Biochemist: The target is UPF0235 protein RUI03_01760 from Parvularcula sp. LCG005: MPDRTVFLRVTPGASRNAVGGVWIEPGGQRRLVVRVTTAPEKGKANDAVIKILARYLGVSKSSLTIEAGETDRNKRLRMTGLSDDAVARLNAAMSDE

The starting nanobody, numbered sequentially along its chain, is: QVQLVESGGGLVQAGGSLRLSCAASGSISSIALMGWYRQAPGKQRDFLAVITRRGRAYYADSVKGRFTISRDNAKNTAYLQMNSLKVEDTAVYYCAAQLRGELFPLYWGQGTQVTVSS

The two are predicted to dock like this:
Amino acid sequence: MPDRTVFLRVTPGASRNAVGGVWIEPGGQRRLVVRVTTAPEKGKANDAVIKILARYLGVSKSSLTIEAGETDRNKRLRMTGLSDDAVARLNAAMSDE
Amino acid sequence: QVQLVESGGGLVQAGGSLRLSCAASGSISSIALMGWYRQAPGKQRDFLAVITRRGRAYYADSVKGRFTISRDNAKNTAYLQMNSLKVEDTAVYYCAAQLRGELFPLYWGQGTQVTVSS
């Protein structure tokens, strides 16, 4: 079952929770922007990110794992078991604008 | 607020084609995605397709190759062209819109019935 890796840019303390937009780091790596209202305390932003993405994609939280960047705004996320809807919404969120 | 109004549903013979429209009105400048879903009696609502503001489309495997989503930003309207229709495509078809930066589709149309007869 194909796992997928997504690179994230997390903005904690945002005015609202949101998924979408692409941040391009120096060197060209593209990252999906996730905004969370949670303050930037370790572990709390990560839990909010997983909750928000699971809800956005319609998947269980257990199918999402932060593999790298636990204390960093730049995170690597592994996803398992995505439905067609989830894949389409992820691809749409990674597109322009 | 955004309002979505579907049209174009109806009765069609198996093998036929139908084009659905979804007109958006209200605070439409913030719409990032428009999409189509359907729900047959006794089943969960199924994802069919979504399209971005720039026209990039994504489809469920079950309809890929038969259905085409498109979008006319000047008219704030999304379309679903449905070809090679089968009896199992019978359902209420719903338009959905998702605002830029929001977690979920915030707006749904009331649905339009599509009935495919053999």

Structural biologist: Every structure here is predicted, and every verdict on binding is computed from those structures rather than measured.

Biochemist: In the first round, is the R56Y variant a poorer binder than the starting design?

Structural biologist: Yes, it is predicted to be poorer. In the nanobody's CDR2, R56 only grazes target S95. With tyrosine the complex cannot be modelled reliably, so contacts offer no explanation. The start remains the working design.

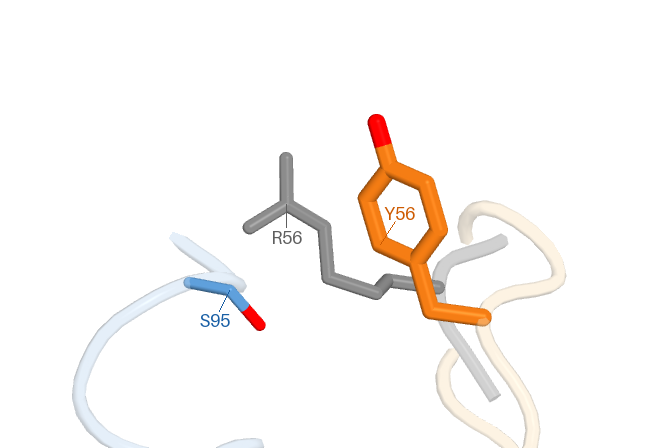
R56Y near target S95, with the old side chain gray, the new one orange and target residues blue. Each close-up shows one of several predicted models, with close polar atoms joined by dashes; some don't hold up in repeat predictions, and the text doesn't count them.

Biochemist: Does Q98D cost us any binding?

Structural biologist: Yes, predicted binding falls, so glutamine stays. Q98, in CDR3, brushes target Y56 and R89. Aspartate might seem a good partner for that arginine, but the variant finds no dependable docking position.

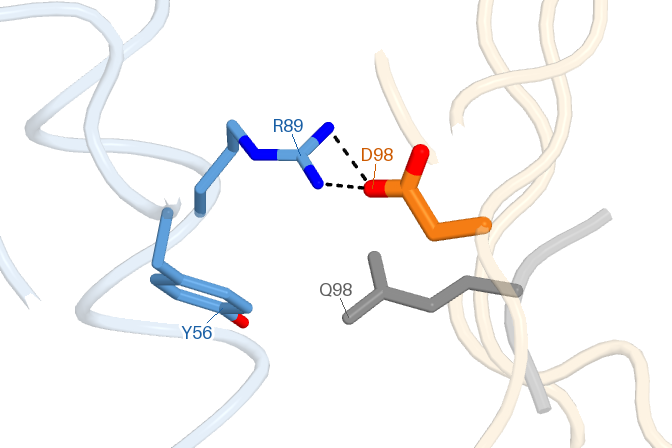
Q98D with target Y56 and R89.

Biochemist: Rank V50M/Y58F against the working design: which binds more strongly?

Structural biologist: The variant is predicted to be stronger and becomes the working design. In CDR2, V50 hardly reaches target A88 and A92, whereas the longer methionine rests against A88 and R89. F58 keeps the tyrosine's contacts with target A88, N91 and A92, and the nanobody's R56 settles onto target S95. Greasy side chains plausibly suit this alanine-rich helix, though this round cannot separate the mutations.

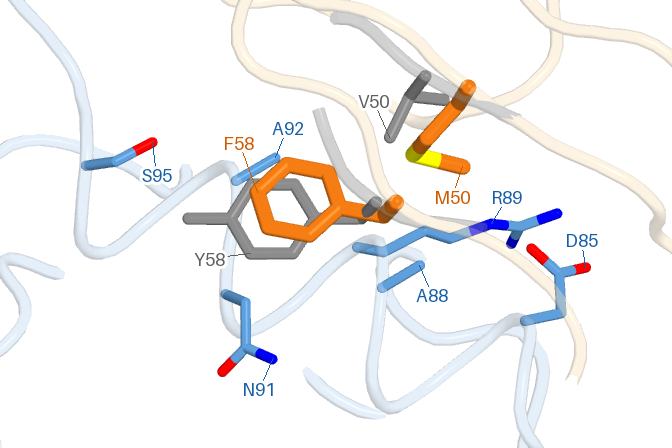
V50M/Y58F with target A88, R89, N91 and A92.

Biochemist: Is R54H a poorer binder?

Structural biologist: Yes, by prediction, and it is dropped. R54 in CDR2 has no persistent contact in the working design, yet histidine leaves the binding mode uncertain. The contacts don't say why.

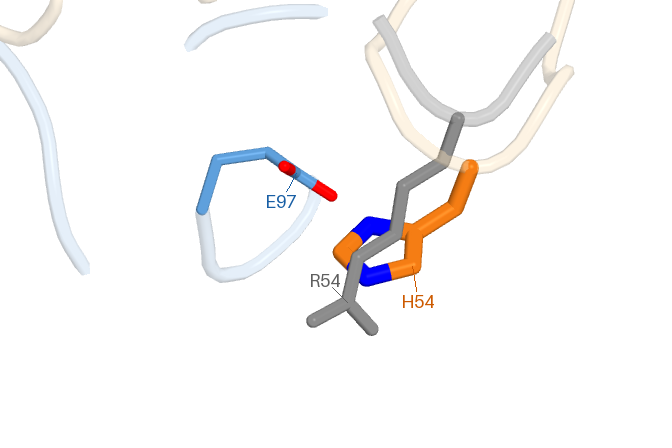
R54H near target E97.

Biochemist: Does G101W/F104V cost us anything?

Structural biologist: No, predicted binding holds about level, and the working design is unchanged. In CDR3, G101 skims target R16, N17 and A18, while tryptophan lies against R16. Valine gives up F104's faint contact with target Y56 and just brushes R55. The nanobody's R56 also leaves target S95. Gains and losses may cancel.

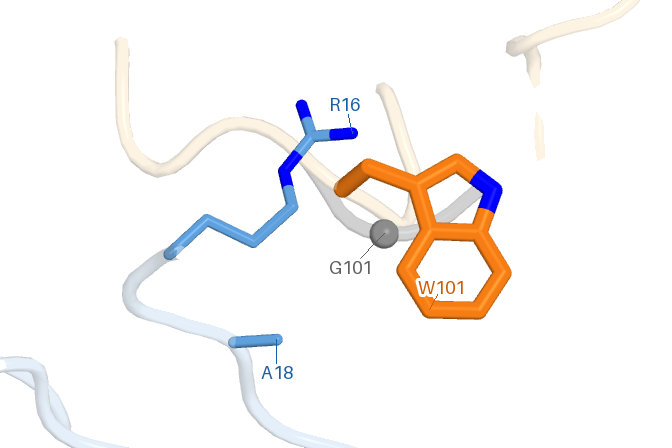
G101W with target R16 and A18.

Biochemist: How does R54L/R56F/L106W rank against the working design?

Structural biologist: The variant appears stronger in the predictions, and all three mutations go forward. L54 leans on target E97 and, in CDR3, W106 lies against target R89, where neither old residue had a lasting contact. F56 takes over the arginine's contact with target S95. A broad indole ring is a natural partner for arginine, but no single mutation can take the credit.

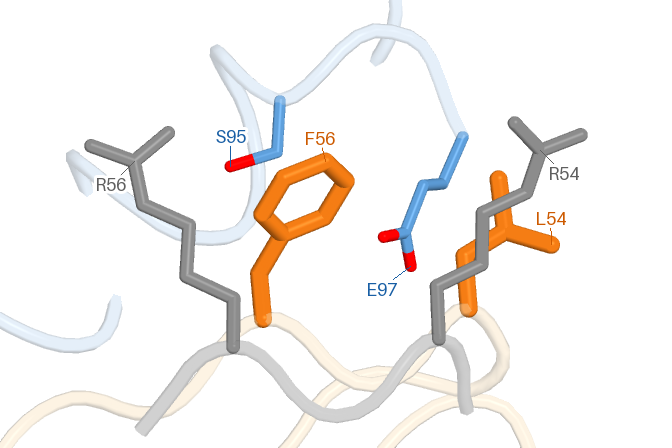
R54L and R56F with target S95 and E97.

Biochemist: Does Q98L make a poorer binder?

Structural biologist: No, it is predicted to be better, and we keep it. Leucine grazes target Y56 just as glutamine does, so contacts don't explain the gain. Given the aspartate result, this position may prefer a nonpolar side chain, perhaps to support the loop.

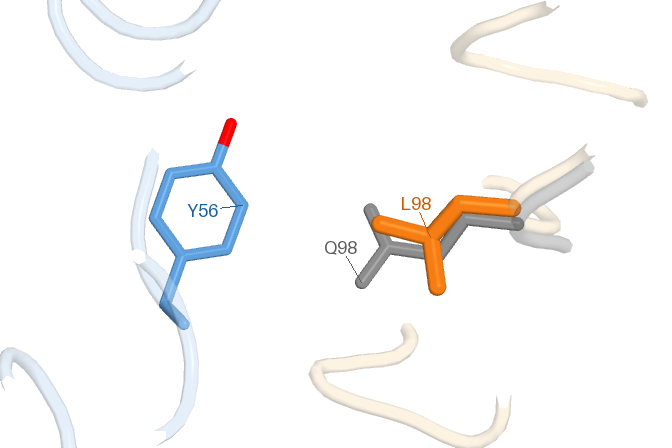
Q98L beside target Y56.

Biochemist: Is there a cost to W106Y?

Structural biologist: Yes, a large predicted loss, so tryptophan stays. Tyrosine still lies against target R89 and even adds a hydrogen bond to it. I infer that the larger ring matters more than that bond, which has to compete with water.

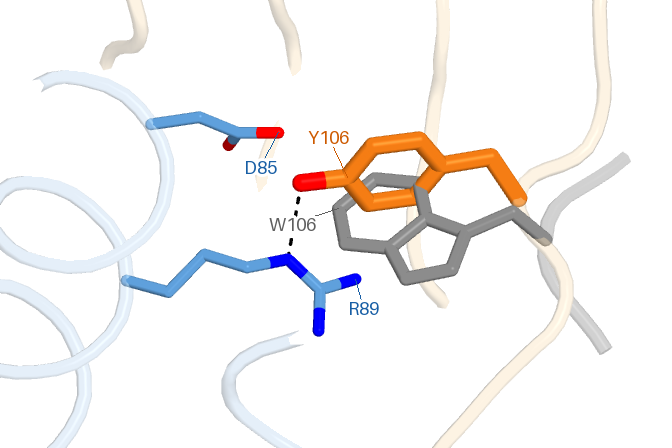
W106Y with target D85 and R89.

Biochemist: Which binds more strongly, L103F/F104V or the working design?

Structural biologist: The working design, by prediction, so it stands. In CDR3, L103 nestles among target N17, A18, V19, I52 and Y56. Phenylalanine keeps N17 and I52 and reaches R55, but loses the rest. Valine loses F104's contact with target R55, and a salt bridge from the nanobody's R53 to target E97 disappears. Either mutation could be responsible.

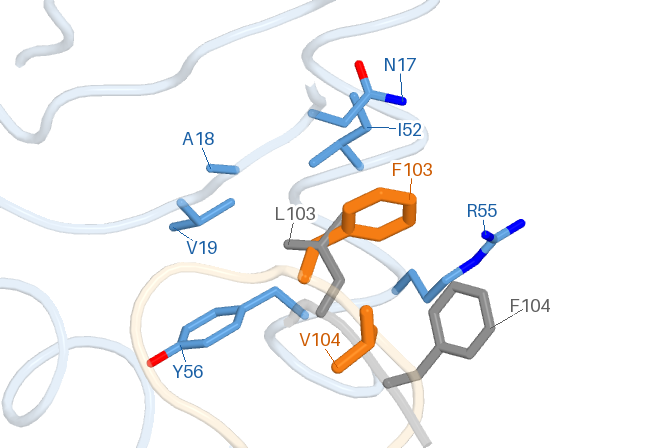
L103F/F104V with target N17, A18, V19, I52, R55 and Y56.

Biochemist: Is L33F/F58H/F104E a poorer binder?

Structural biologist: Yes, far poorer in the predictions, and it is discarded. L33 in CDR1 sits on target A92, F58 covers A88, N91 and A92, and F104 meets R55. The variant yields no trustworthy complex. Crowding at 33 or added polarity at 58 and 104 could each contribute.

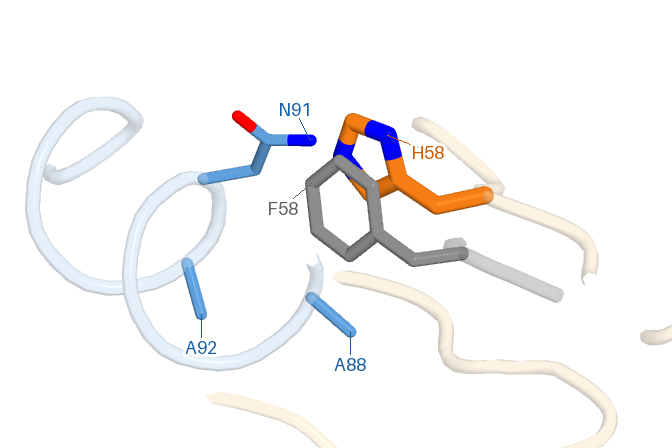
F58H with target A88, N91 and A92.

Biochemist: Does M50V cost us binding?

Structural biologist: Yes, predicted binding drops, so methionine stays. Valine touches target A88 but falls short of R89. This reversal isolates position 50 and suggests that methionine's reach contributes in its own right.

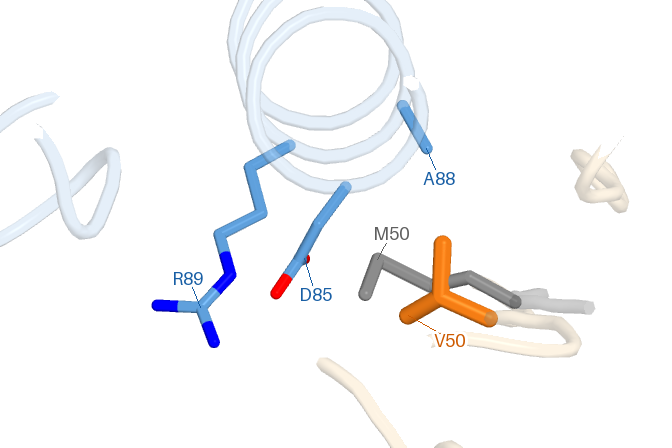
M50V with target D85, A88 and R89.

Biochemist: Where does F104W rank against the working design?

Structural biologist: It is predicted to bind more strongly and is carried forward. Both rings lie against target R55, so the partner is unchanged. Tryptophan's wider, more electron-rich face probably suits the positively charged arginine better.

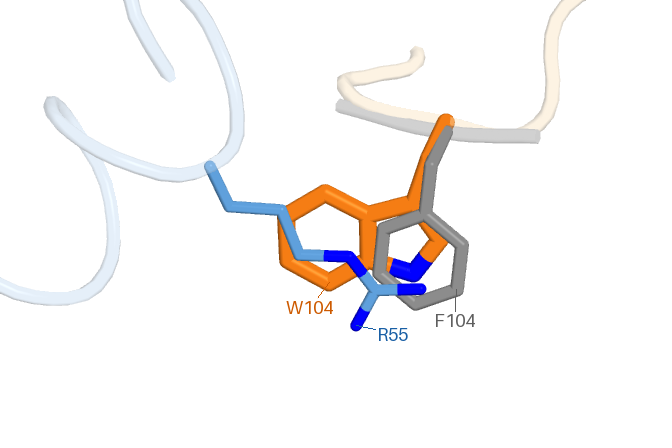
F104W beside target R55.

Biochemist: Does L103R/W106G give a poorer binder?

Structural biologist: Yes, a much poorer one by prediction, and we keep neither mutation. Arginine abandons leucine's contacts with target N17, A18 and V19 and lies against R55, a like charge. Glycine loses target R89. The nanobody seems to shift: its T52 and L54 gain target D96, while framework residues A60 and D61 leave target D84. Losing the tryptophan fits the W106Y result, but the blame may be shared.

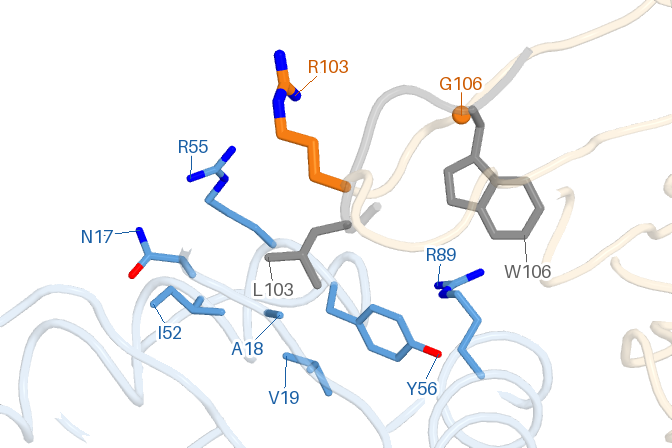
L103R/W106G with target N17, A18, V19, R55 and R89.

Biochemist: Do we lose anything with T52I?

Structural biologist: Yes, modelled binding weakens, so threonine stays. Both residues sit on target A92, but with isoleucine the CDR2 neighbour F56 loses target S95. The extra bulk may nudge the loop out of place.

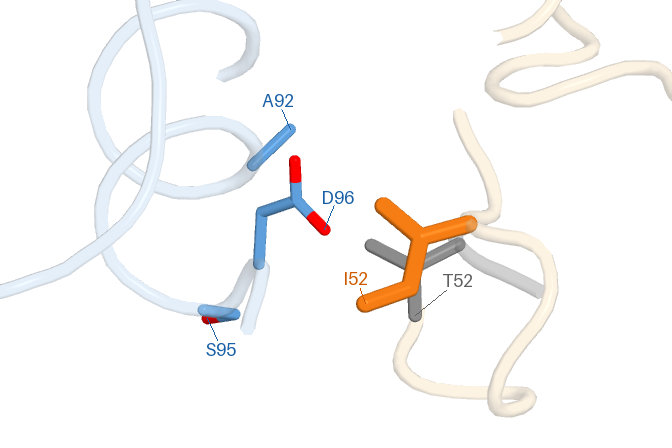
T52I with target A92, S95 and D96.

Biochemist: Rank L103S against the working design.

Structural biologist: The variant is predicted to be stronger and becomes the working design. Serine trades leucine's packing against target N17, A18 and V19 for a hydrogen bond to the V19 backbone. Meanwhile the nanobody's W104 gains target N17 and I52. The small side chain probably anchors the loop to the target's strand while making room for the tryptophan.

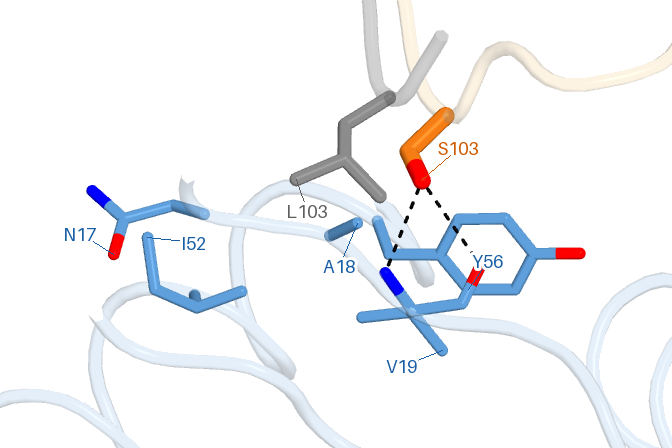
L103S with target N17, A18, V19 and I52.

Biochemist: Is W104E a poorer binder?

Structural biologist: Yes, it is predicted to be far poorer, so tryptophan stays. Glutamate forms a salt bridge with target R55 but gives up the ring's packing against N17, I52 and R55. The nanobody's S103 also loses its bond to target V19, although L98 closes on target Y56. Apparently the charge pair cannot replace the ring's coverage.

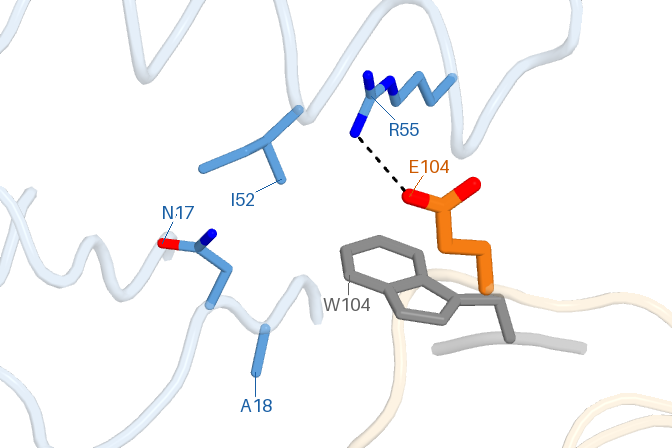
W104E with target N17, I52 and R55.

Biochemist: Does F56R/L98Q/S103I cost us binding?

Structural biologist: Yes, predicted binding falls, and the variant is set aside. R56 only skims target S95 and E97, where F56 rests firmly on S95. Q98 grazes target Y56 as leucine does. Isoleucine touches target N17, A18, V19, I52 and Y56, but the serine's hydrogen bond goes and W104 loses N17 and I52. New contacts from the nanobody's T52 and R53 to target E97 don't compensate. The result fits the earlier preferences at 98 and 103 without isolating either.

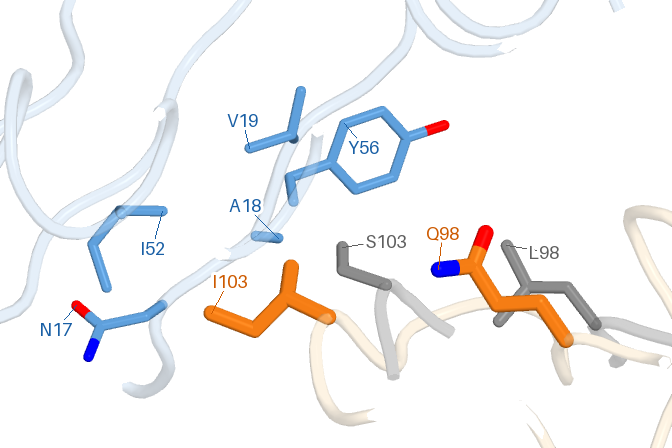
L98Q and S103I with target N17, A18, V19, I52 and Y56.

Biochemist: Which design is best overall?

Structural biologist: The one carrying V50M/R54L/R56F/Y58F/Q98L/L103S/F104W/L106W. It is predicted to bind far better than the start, with a confidently modelled interface. Its sequence is: QVQLVESGGGLVQAGGSLRLSCAASGSISSIALMGWYRQAPGKQRDFLAMITRLGFAFYADSVKGRFTISRDNAKNTAYLQMNSLKVEDTAVYYCAALLRGESWPWYWGQGTQVTVSS

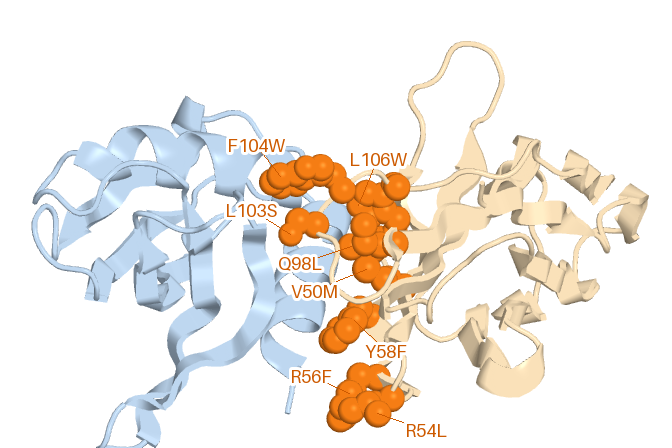
The final complex, with the target pale blue, the nanobody pale orange and side chains that differ from the start as orange spheres.

Biochemist: What does this target want from a binder?

Structural biologist: The predictions favor covering two patches. One is the target helix from D84 to S95, with E97 just beyond. It suits mostly nonpolar nanobody side chains: long M50 reaching target A88 and R89, broad W106 against R89, and modestly sized T52 beside L33 on A92. L54, F56 and F58 extend the coverage, though each comes in with other mutations. The framework contributes too, with F47 against the helix, Y37 hydrogen bonding to target D85 and R89, and the D61 backbone bonding to D84 despite their like charges.

The other patch is target R16 to V19, together with I52 and R55. Here the predictions favor small, polar S103 bonding to the V19 backbone, beside a large aromatic W104, while the G101 backbone bonds to R16. Leucine is preferred at 98, for reasons the contacts leave open.

They disfavor shortening the nanobody's residue 50, enlarging 52 to isoleucine, crowding 103, or putting acids at 98 and 104. The steepest predicted losses from single mutations come from trading either tryptophan for a hydrogen bond or salt bridge: these target arginines appear to prefer a broad ring.